Biochemist: The starting design is a nanobody against a VapC family toxin from an Actinomycetes type II toxin-antitoxin system.

Target: MLVDTHILLWIAEDDPRLGERARELIGSRHPVYYSSMSVLELVIKKMRGRLRVANDICSHLDGEGLRQLPLVGEHSESIAEFPELIGHDPFDTVLLAQAKVKRLEFLTADRRLLALDYDWILDATK

Nanobody: QVQLVESGGGLVQPGRSLRLSCAASGYINGGFKRAWYRQAPGKQRELVASITGSGGTNYADSVKGRFTISRDNGKNTVYLQMNSLKPEDTAVYYCNVGLGLYWGQGTQVTVSS

Modelled complex:
């Protein structure tokens, strides 16, 4: 399972928007991935003063029991499989493409991605 | 729904020992870190001890050498052995799974002379 960037924040903040079913899925899956692109997004938001996150994000997530999914060029090329997402957030689009290429369930609260109605795109609010 | 249930808290005299347990009501991925936090009245919640899926441990400086965290992945249970208890250890103790995915309701530990 790959988790969206916002889901990492929701877990860390004990955010009530994270649904009970989603918590059970995260707790039971092997492995639970975070993307290296999520790390980039978090660092950028921290640098812009829009987010408070600890230093050493990768060491923290790895220590909690998550596994990093590195971005490789094939993942980036595969965003072309989603032409309907032109103009959508490139971080979310690339995460979706990574999940498809790696044949992973994708946990997100992004309404536009959920509207694609793939059975492997799971709603984090449920 | 998975729930964490702490037990083993109580009132004890300084210098005595307690053993806390935290049992999960369902399956949890054994790769996730387990931790004990505590919160004293008027203070922020603080990390006491953690144990990774591979068995690596970490302790707050205030408890090193007195407390020992352990886990039994087969039972989805984590333990905190608390020796040489001091009044400053008085708090509600919470167990936690990876990033705060699950929190227990807490168990009161009171160390009173």
């Amino acid at each position: 399972m790959l988790v969206d960037t916002h889901i990492l924040l929701w877990i860390a903040e004990d955010d009530p928007r994270l649904g009970e079913r989603a918590r059970e899925l995260i707790g039971s899956r092997h492995p639970v991935y975070y993307s290296s692109m999520s790390v980039l997004e978090l660092v950028i938001k921290k640098m812009r003063g829009r987010l408070r996150v600890a230093n050493d994000i990768c060491s923290h997530l790895d220590g909690e029991g998550l596994r990093q999914l590195p971005l490789v060029g094939e993942h980036s090329e595969s965003i072309a499989e989603f032409p309907e997402l032109i103009g959508h957030d490139p971080f979310d689009t690339v995460l979706l493409a990574q999940a498809k290429v790696k044949r992973l369930e994708f946990l997100t609260a992004d309404r536009r991605l959920l509207a694609l109605d793939y059975d492997w795109i799971l709603d984090a609010t449920k | 729904q998975v729930q964490l249930v702490e037990s083993g808290g109580g009132l004890v005299q300084p210098g005595r020992s307690l053993r806390l347990s935290c049992a999960a009501s369902g399956y949890i991925n054994g790769g996730f870190k387990r931790a004990w936090y505590r919160q004293a009245p008027g203070k922020q919640r603080e990390l006491v001890a953690s144990i990774t899926g591979s068995g690596g441990t970490n302790y707050a400086d205030s408890v090193k050498g007195r407390f020992t965290i352990s886990r039994d992945n087969g039972k989805n249970t984590v333990y905190l052995q608390m020796n040489s208890l001091k009044p400053e250890d008085t708090a509600v103790y919470y167990c936690n799974v990876g990033l705060g995915l699950y929190w227990g309701q807490g168990t009161q530990v009171t160390v009173s002379s």

How does it sit?

Structural biologist: The structures and binding outcomes here are all predictions, so experiments might show otherwise. Numbering is sequential, not an antibody scheme.

In the binder's CDR1 loop, Y27 rests on target S28, N29 hydrogen-bonds to target G27, R29 and H30, and F32 covers a hydrophobic patch around target I26, V32 and L66. Binder K33 forms a salt bridge with target E64. In CDR3, L99 lies against target I11 and E64, L101 against target R23 and I26, and Y102 hydrogen-bonds to the target's R23 backbone.

Biochemist: Does Y102T retain, exceed or fall short of the starting design's binding?

Structural biologist: It is predicted to fall far short. No reliable pose emerges; threonine is probably too short to reach target R23 as the aromatic side chain does.

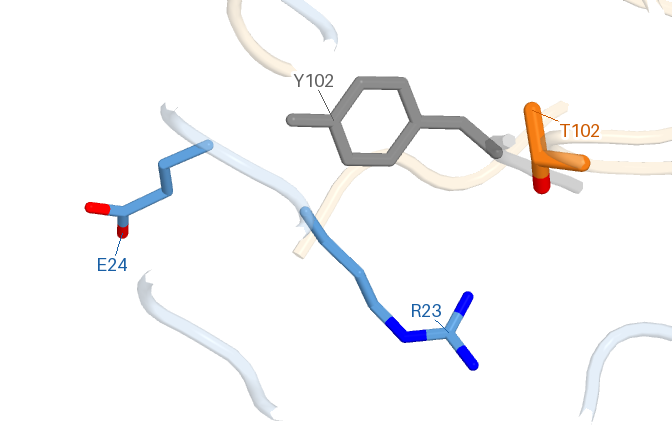
Y102T beside target R23 and E24, with the old side chain gray, the new one orange and target residues blue. Dashes in these pictures mark polar contacts in a single prediction; the description keeps to bonds found in a majority of the models.

Biochemist: What's the outcome of Y27W with L101R?

Structural biologist: A large predicted reduction, with no dependable placement. Arginine would put positive charge beside target R23, where leucine packs, but the tryptophan may also contribute.

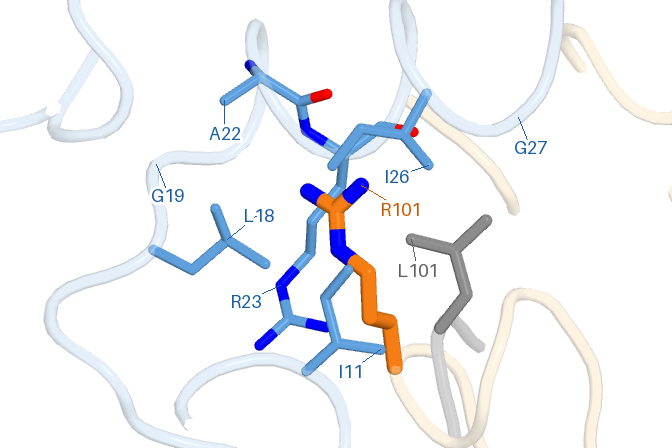
L101R, overlaid on the earlier pose, near target I11, R23 and I26.

Biochemist: Tell me if I28F with L101M compromises binding.

Structural biologist: Yes, severely, in the prediction, and the pose is uncertain. Binder I28 only grazes target G27. Either added bulk there or flexible methionine replacing leucine against target I26 could be responsible.

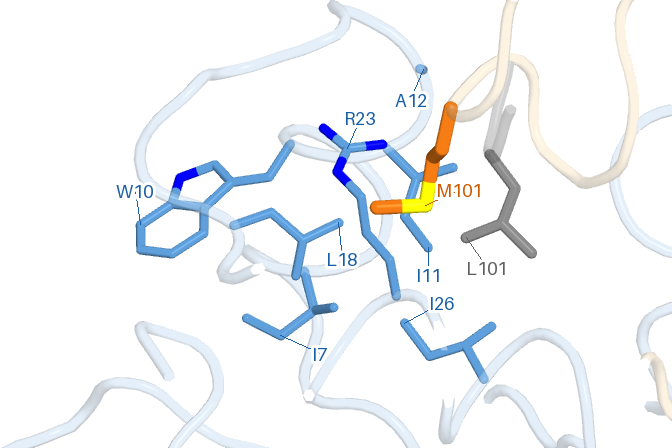
L101M, overlaid on the earlier pose, near target I11, L18 and I26.

Biochemist: With G98H, would binding suffer?

Structural biologist: Yes, predicted binding suffers greatly, so the starting design remains the incumbent. Glycine lies just beside target I11 and E64. A rigid, polar ring may fit poorly there, though no trustworthy pose confirms it.

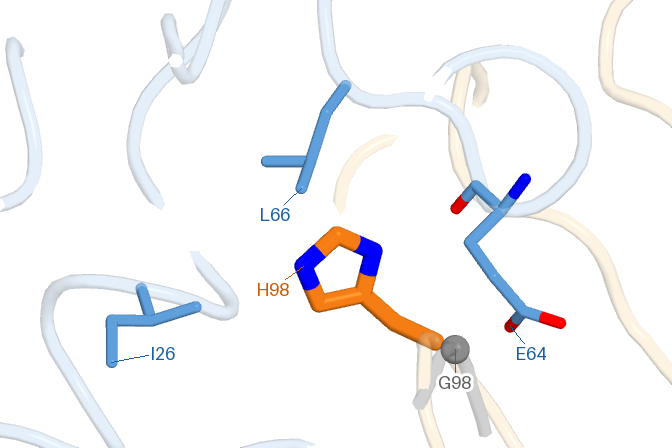
G98H with target I26, E64 and L66.

Biochemist: Does G100N make it bind better?

Structural biologist: Yes, predicted binding goes up, making this the incumbent. Where glycine hardly engages, asparagine hydrogen-bonds to the backbone of target I11 and A12 and meets D14, while its own backbone bonds to target R23. This apparently outweighs losses elsewhere, including binder L101's hydrogen bond to that arginine.

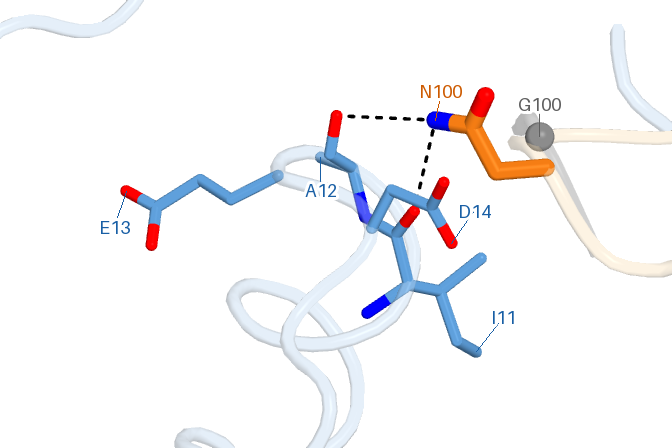
G100N with target I11, A12, E13 and D14.

Biochemist: How does G31P with L99I compare with that incumbent?

Structural biologist: It falls far short in the prediction, without a settled pose. Proline may constrain CDR1 near target E64 and G65, or isoleucine's earlier branching may spoil leucine's fit against target I11.

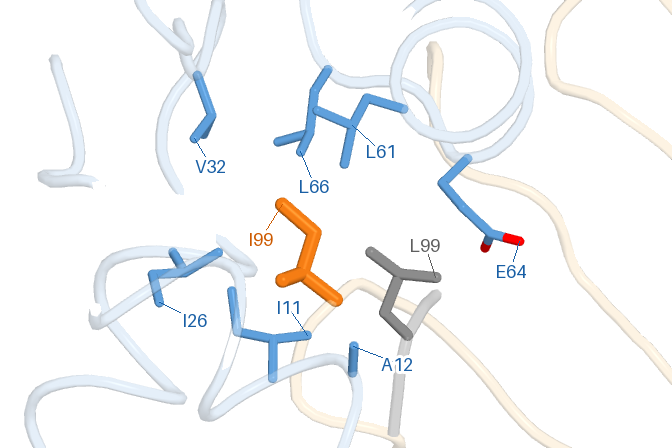
L99I, overlaid on the earlier pose, near target I11 and E64.

Biochemist: What comes of I28V with F32Q?

Structural biologist: A large reduction in computed binding, and no clear docking. Polar glutamine probably suits target I26 and V32 less than phenylalanine does, although its effect isn't separated from valine's.

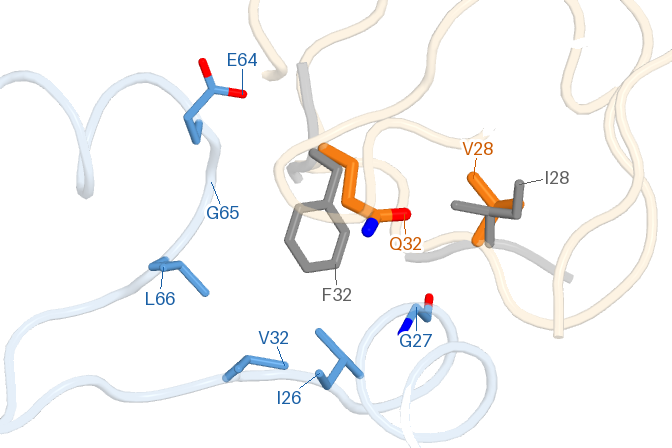
F32Q and I28V, overlaid on the earlier pose, near target I26, G27 and V32.

Biochemist: Do Y27Q, N29D and N100G together compromise binding?

Structural biologist: Yes, predicted binding is badly compromised. The design can't be placed reliably, but it alters both hydrogen-bonding asparagines and the ring on target S28, so the blame may be shared.

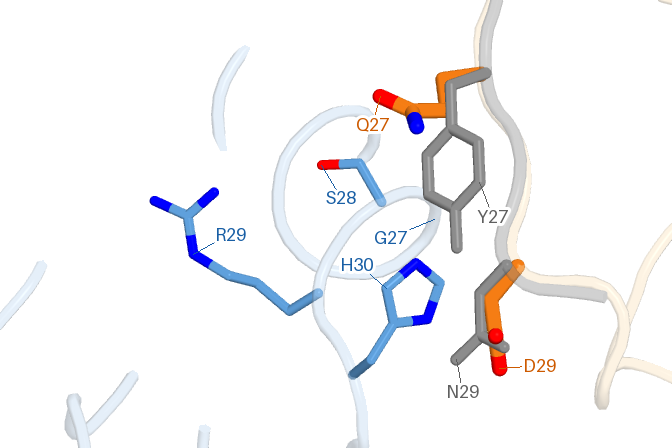
N29D and Y27Q with target G27, S28, R29 and H30.

Biochemist: Would binding suffer with G30P, G31S and K33R?

Structural biologist: No, it is expected to improve, and all three carry forward. Arginine keeps lysine's salt bridge and backbone bond with target E64, serine only brushes the target, and proline makes no steady contact. Binder N29 even loses its bond to target H30. Contacts don't explain the gain; replacing glycines may stiffen the loop.

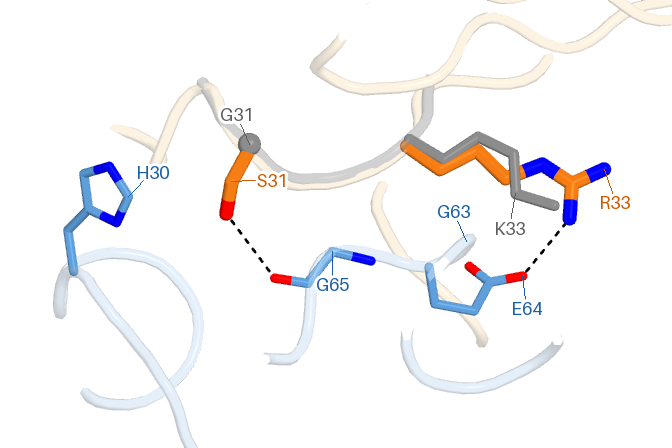
K33R and G31S with target H30, E64 and G65.

Biochemist: Does G98L improve binding?

Structural biologist: Yes, modelled binding rises, giving a new incumbent. Leucine reaches target E64 and L66, plausibly filling space glycine leaves empty with a more adaptable, less polar group than histidine. Neighbouring CDR3 residues gain contacts with target I11 and R23, though binder F32 leaves target L66.

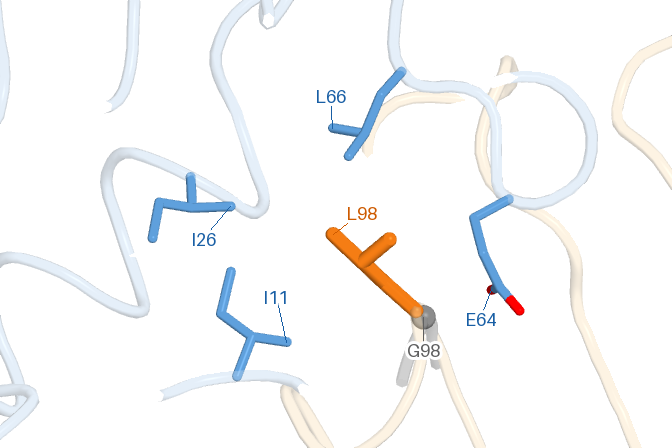
G98L with target I11, I26, E64 and L66.

Biochemist: Does Y27G with L99H match, beat or trail the incumbent?

Structural biologist: It is predicted to trail. Histidine stays against target I11 and A12 and bonds to the latter's backbone, but gives up leucine's contacts with target E64. Glycine loses the packing on target S28. Either could matter.

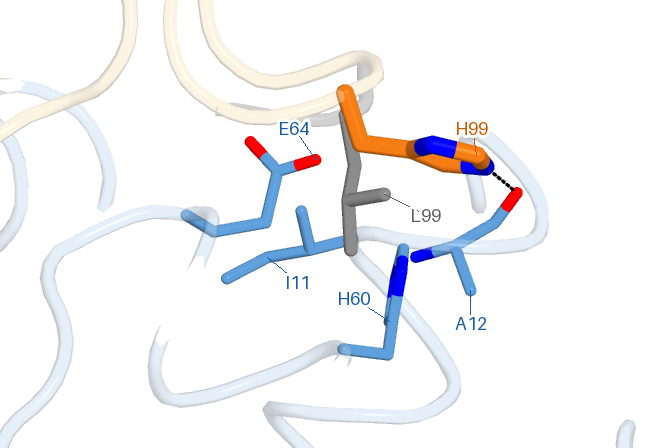
L99H with target I11, A12, H60 and E64.

Biochemist: What's the outcome of L99F?

Structural biologist: No meaningful predicted shift, so leucine stays. The ring keeps leucine's packing and adds target L61, perhaps offset by lost hydrogen bonds from its backbone to target E64 and from binder N100 to target I11.

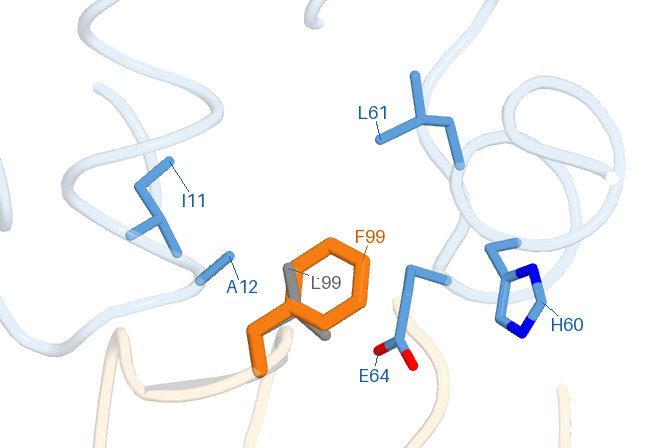
L99F with target I11, A12, L61 and E64.

Biochemist: Tell me whether L101F compromises binding.

Structural biologist: It does, according to the prediction. Phenylalanine adds contact with target I11 and L18, but its backbone bond to target R23 disappears, as do binder N100's bonds to target I11. The larger ring seems to displace the loop.

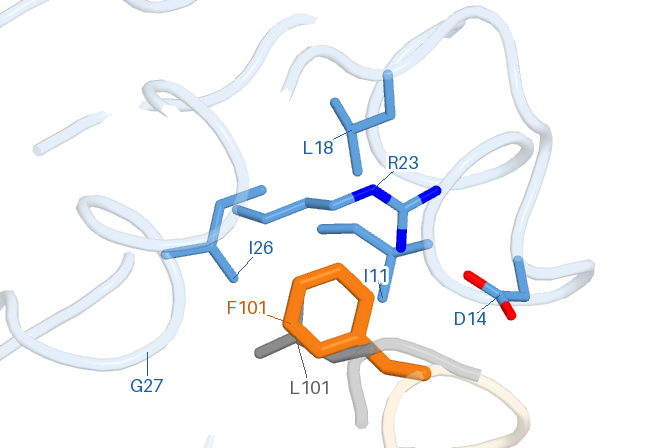
L101F with target I11, L18, R23 and I26.

Biochemist: If Y27S and Y102F were made, would binding suffer?

Structural biologist: No, computed binding improves, and both join the incumbent. Phenylalanine loses tyrosine's hydrogen bond yet still lies on target R23 and G27, suggesting the ring matters more than the hydroxyl. Serine largely releases target S28, and binder L101 gains target I11. Neither mutation earns sole credit.

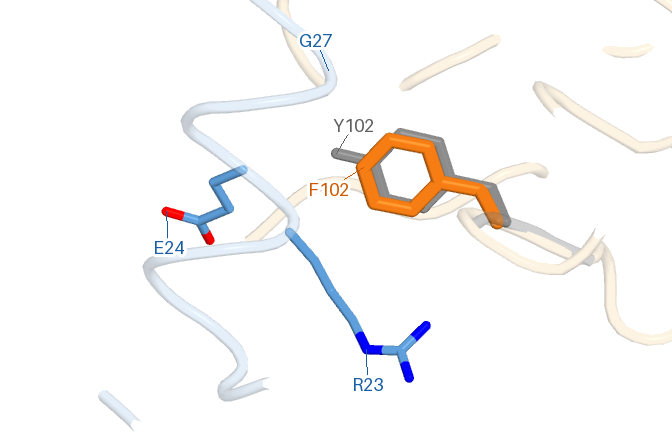
Y102F with target R23, E24 and G27.

Biochemist: Do L99G, N100G and F102Y make it bind better?

Structural biologist: No, it is predicted to bind far worse. Tyrosine bonds to the backbone of target R23 and E24, but the glycines remove side-chain packing and hydrogen bonds around target I11, A12, D14 and E64. The surviving backbone bonds at binder position 100 apparently cannot compensate.

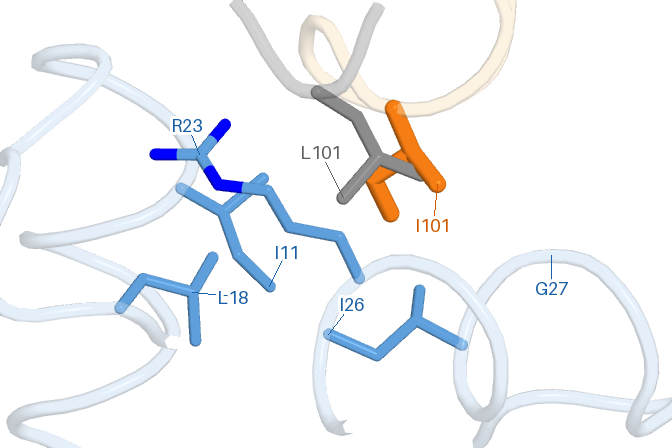
L101I with target I11, L18, R23 and I26.

Biochemist: That answer takes one design out of turn, since F32E with L101I comes just before it, from the same incumbent. How does that pair fare?

Structural biologist: It too is predicted to bind far worse, with no credible pose. Glutamate would bring charge to the hydrophobic patch at target I26 and V32, while isoleucine may disturb leucine's fit against target I11 and R23. Neither this design nor the glycine-rich one replaces the incumbent.

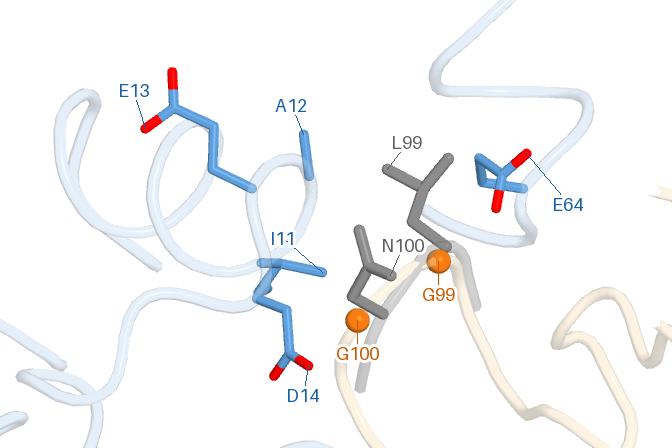
N100G and L99G with target I11, A12, D14 and E64.

Biochemist: What's the outcome of I28R, R33D and L98T?

Structural biologist: A large predicted reduction, with the placement unresolved. Aspartate would replace the salt bridge to target E64 with like charges, and threonine offers target L66 less hydrophobic surface. The new arginine near target G27 may contribute too.

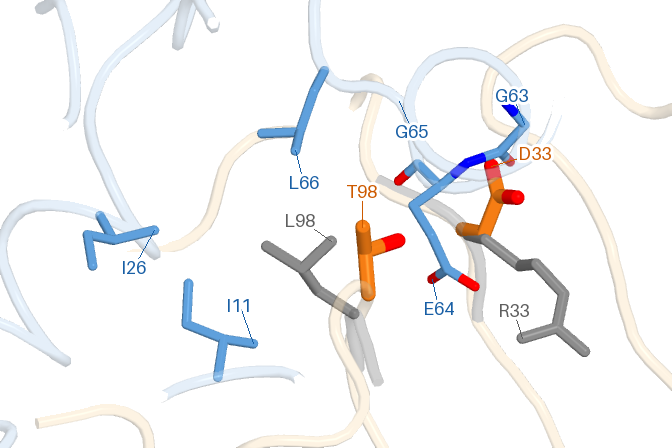
L98T and R33D, overlaid on the earlier pose, near target E64 and L66.

Biochemist: Which design is best overall?

Structural biologist: The one carrying Y27S, G30P, G31S, K33R, G98L, G100N and Y102F. It is predicted to bind far better than the start, with a confidently modelled interface.

Sequence: QVQLVESGGGLVQPGRSLRLSCAASGSINPSFRRAWYRQAPGKQRELVASITGSGGTNYADSVKGRFTISRDNGKNTVYLQMNSLKPEDTAVYYCNVLLNLFWGQGTQVTVSS

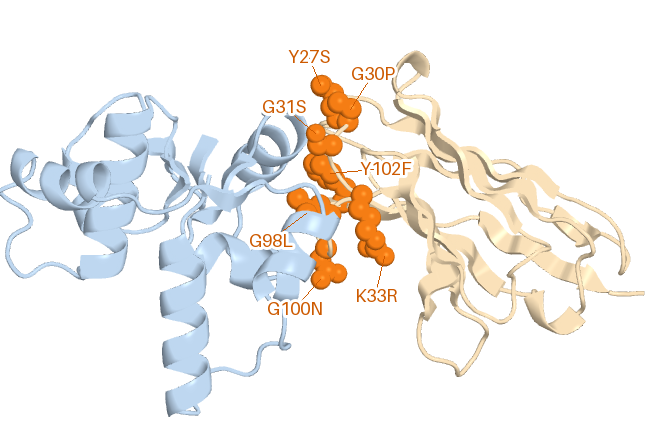
The final complex, target pale blue and binder pale orange, with side chains that differ from the start as orange spheres.

Biochemist: What does this target want from a binder?

Structural biologist: In CDR3, the predictions favor leucine at 98 and 101, leucine or phenylalanine at 99, asparagine at 100 to bond with the target's I11 and A12 backbone, and an aromatic ring at 102 against target R23. In CDR1, they favor hydrogen-bonding N29, hydrophobic F32 and a positive side chain at 33 facing target E64, though that evidence comes from combined mutations.

They disfavor histidine at binder position 98, phenylalanine at 101 and threonine at 102. Less certainly, they also disfavor polar residues at 32, negative charge at 33 and stripping 99 and 100 down to glycine.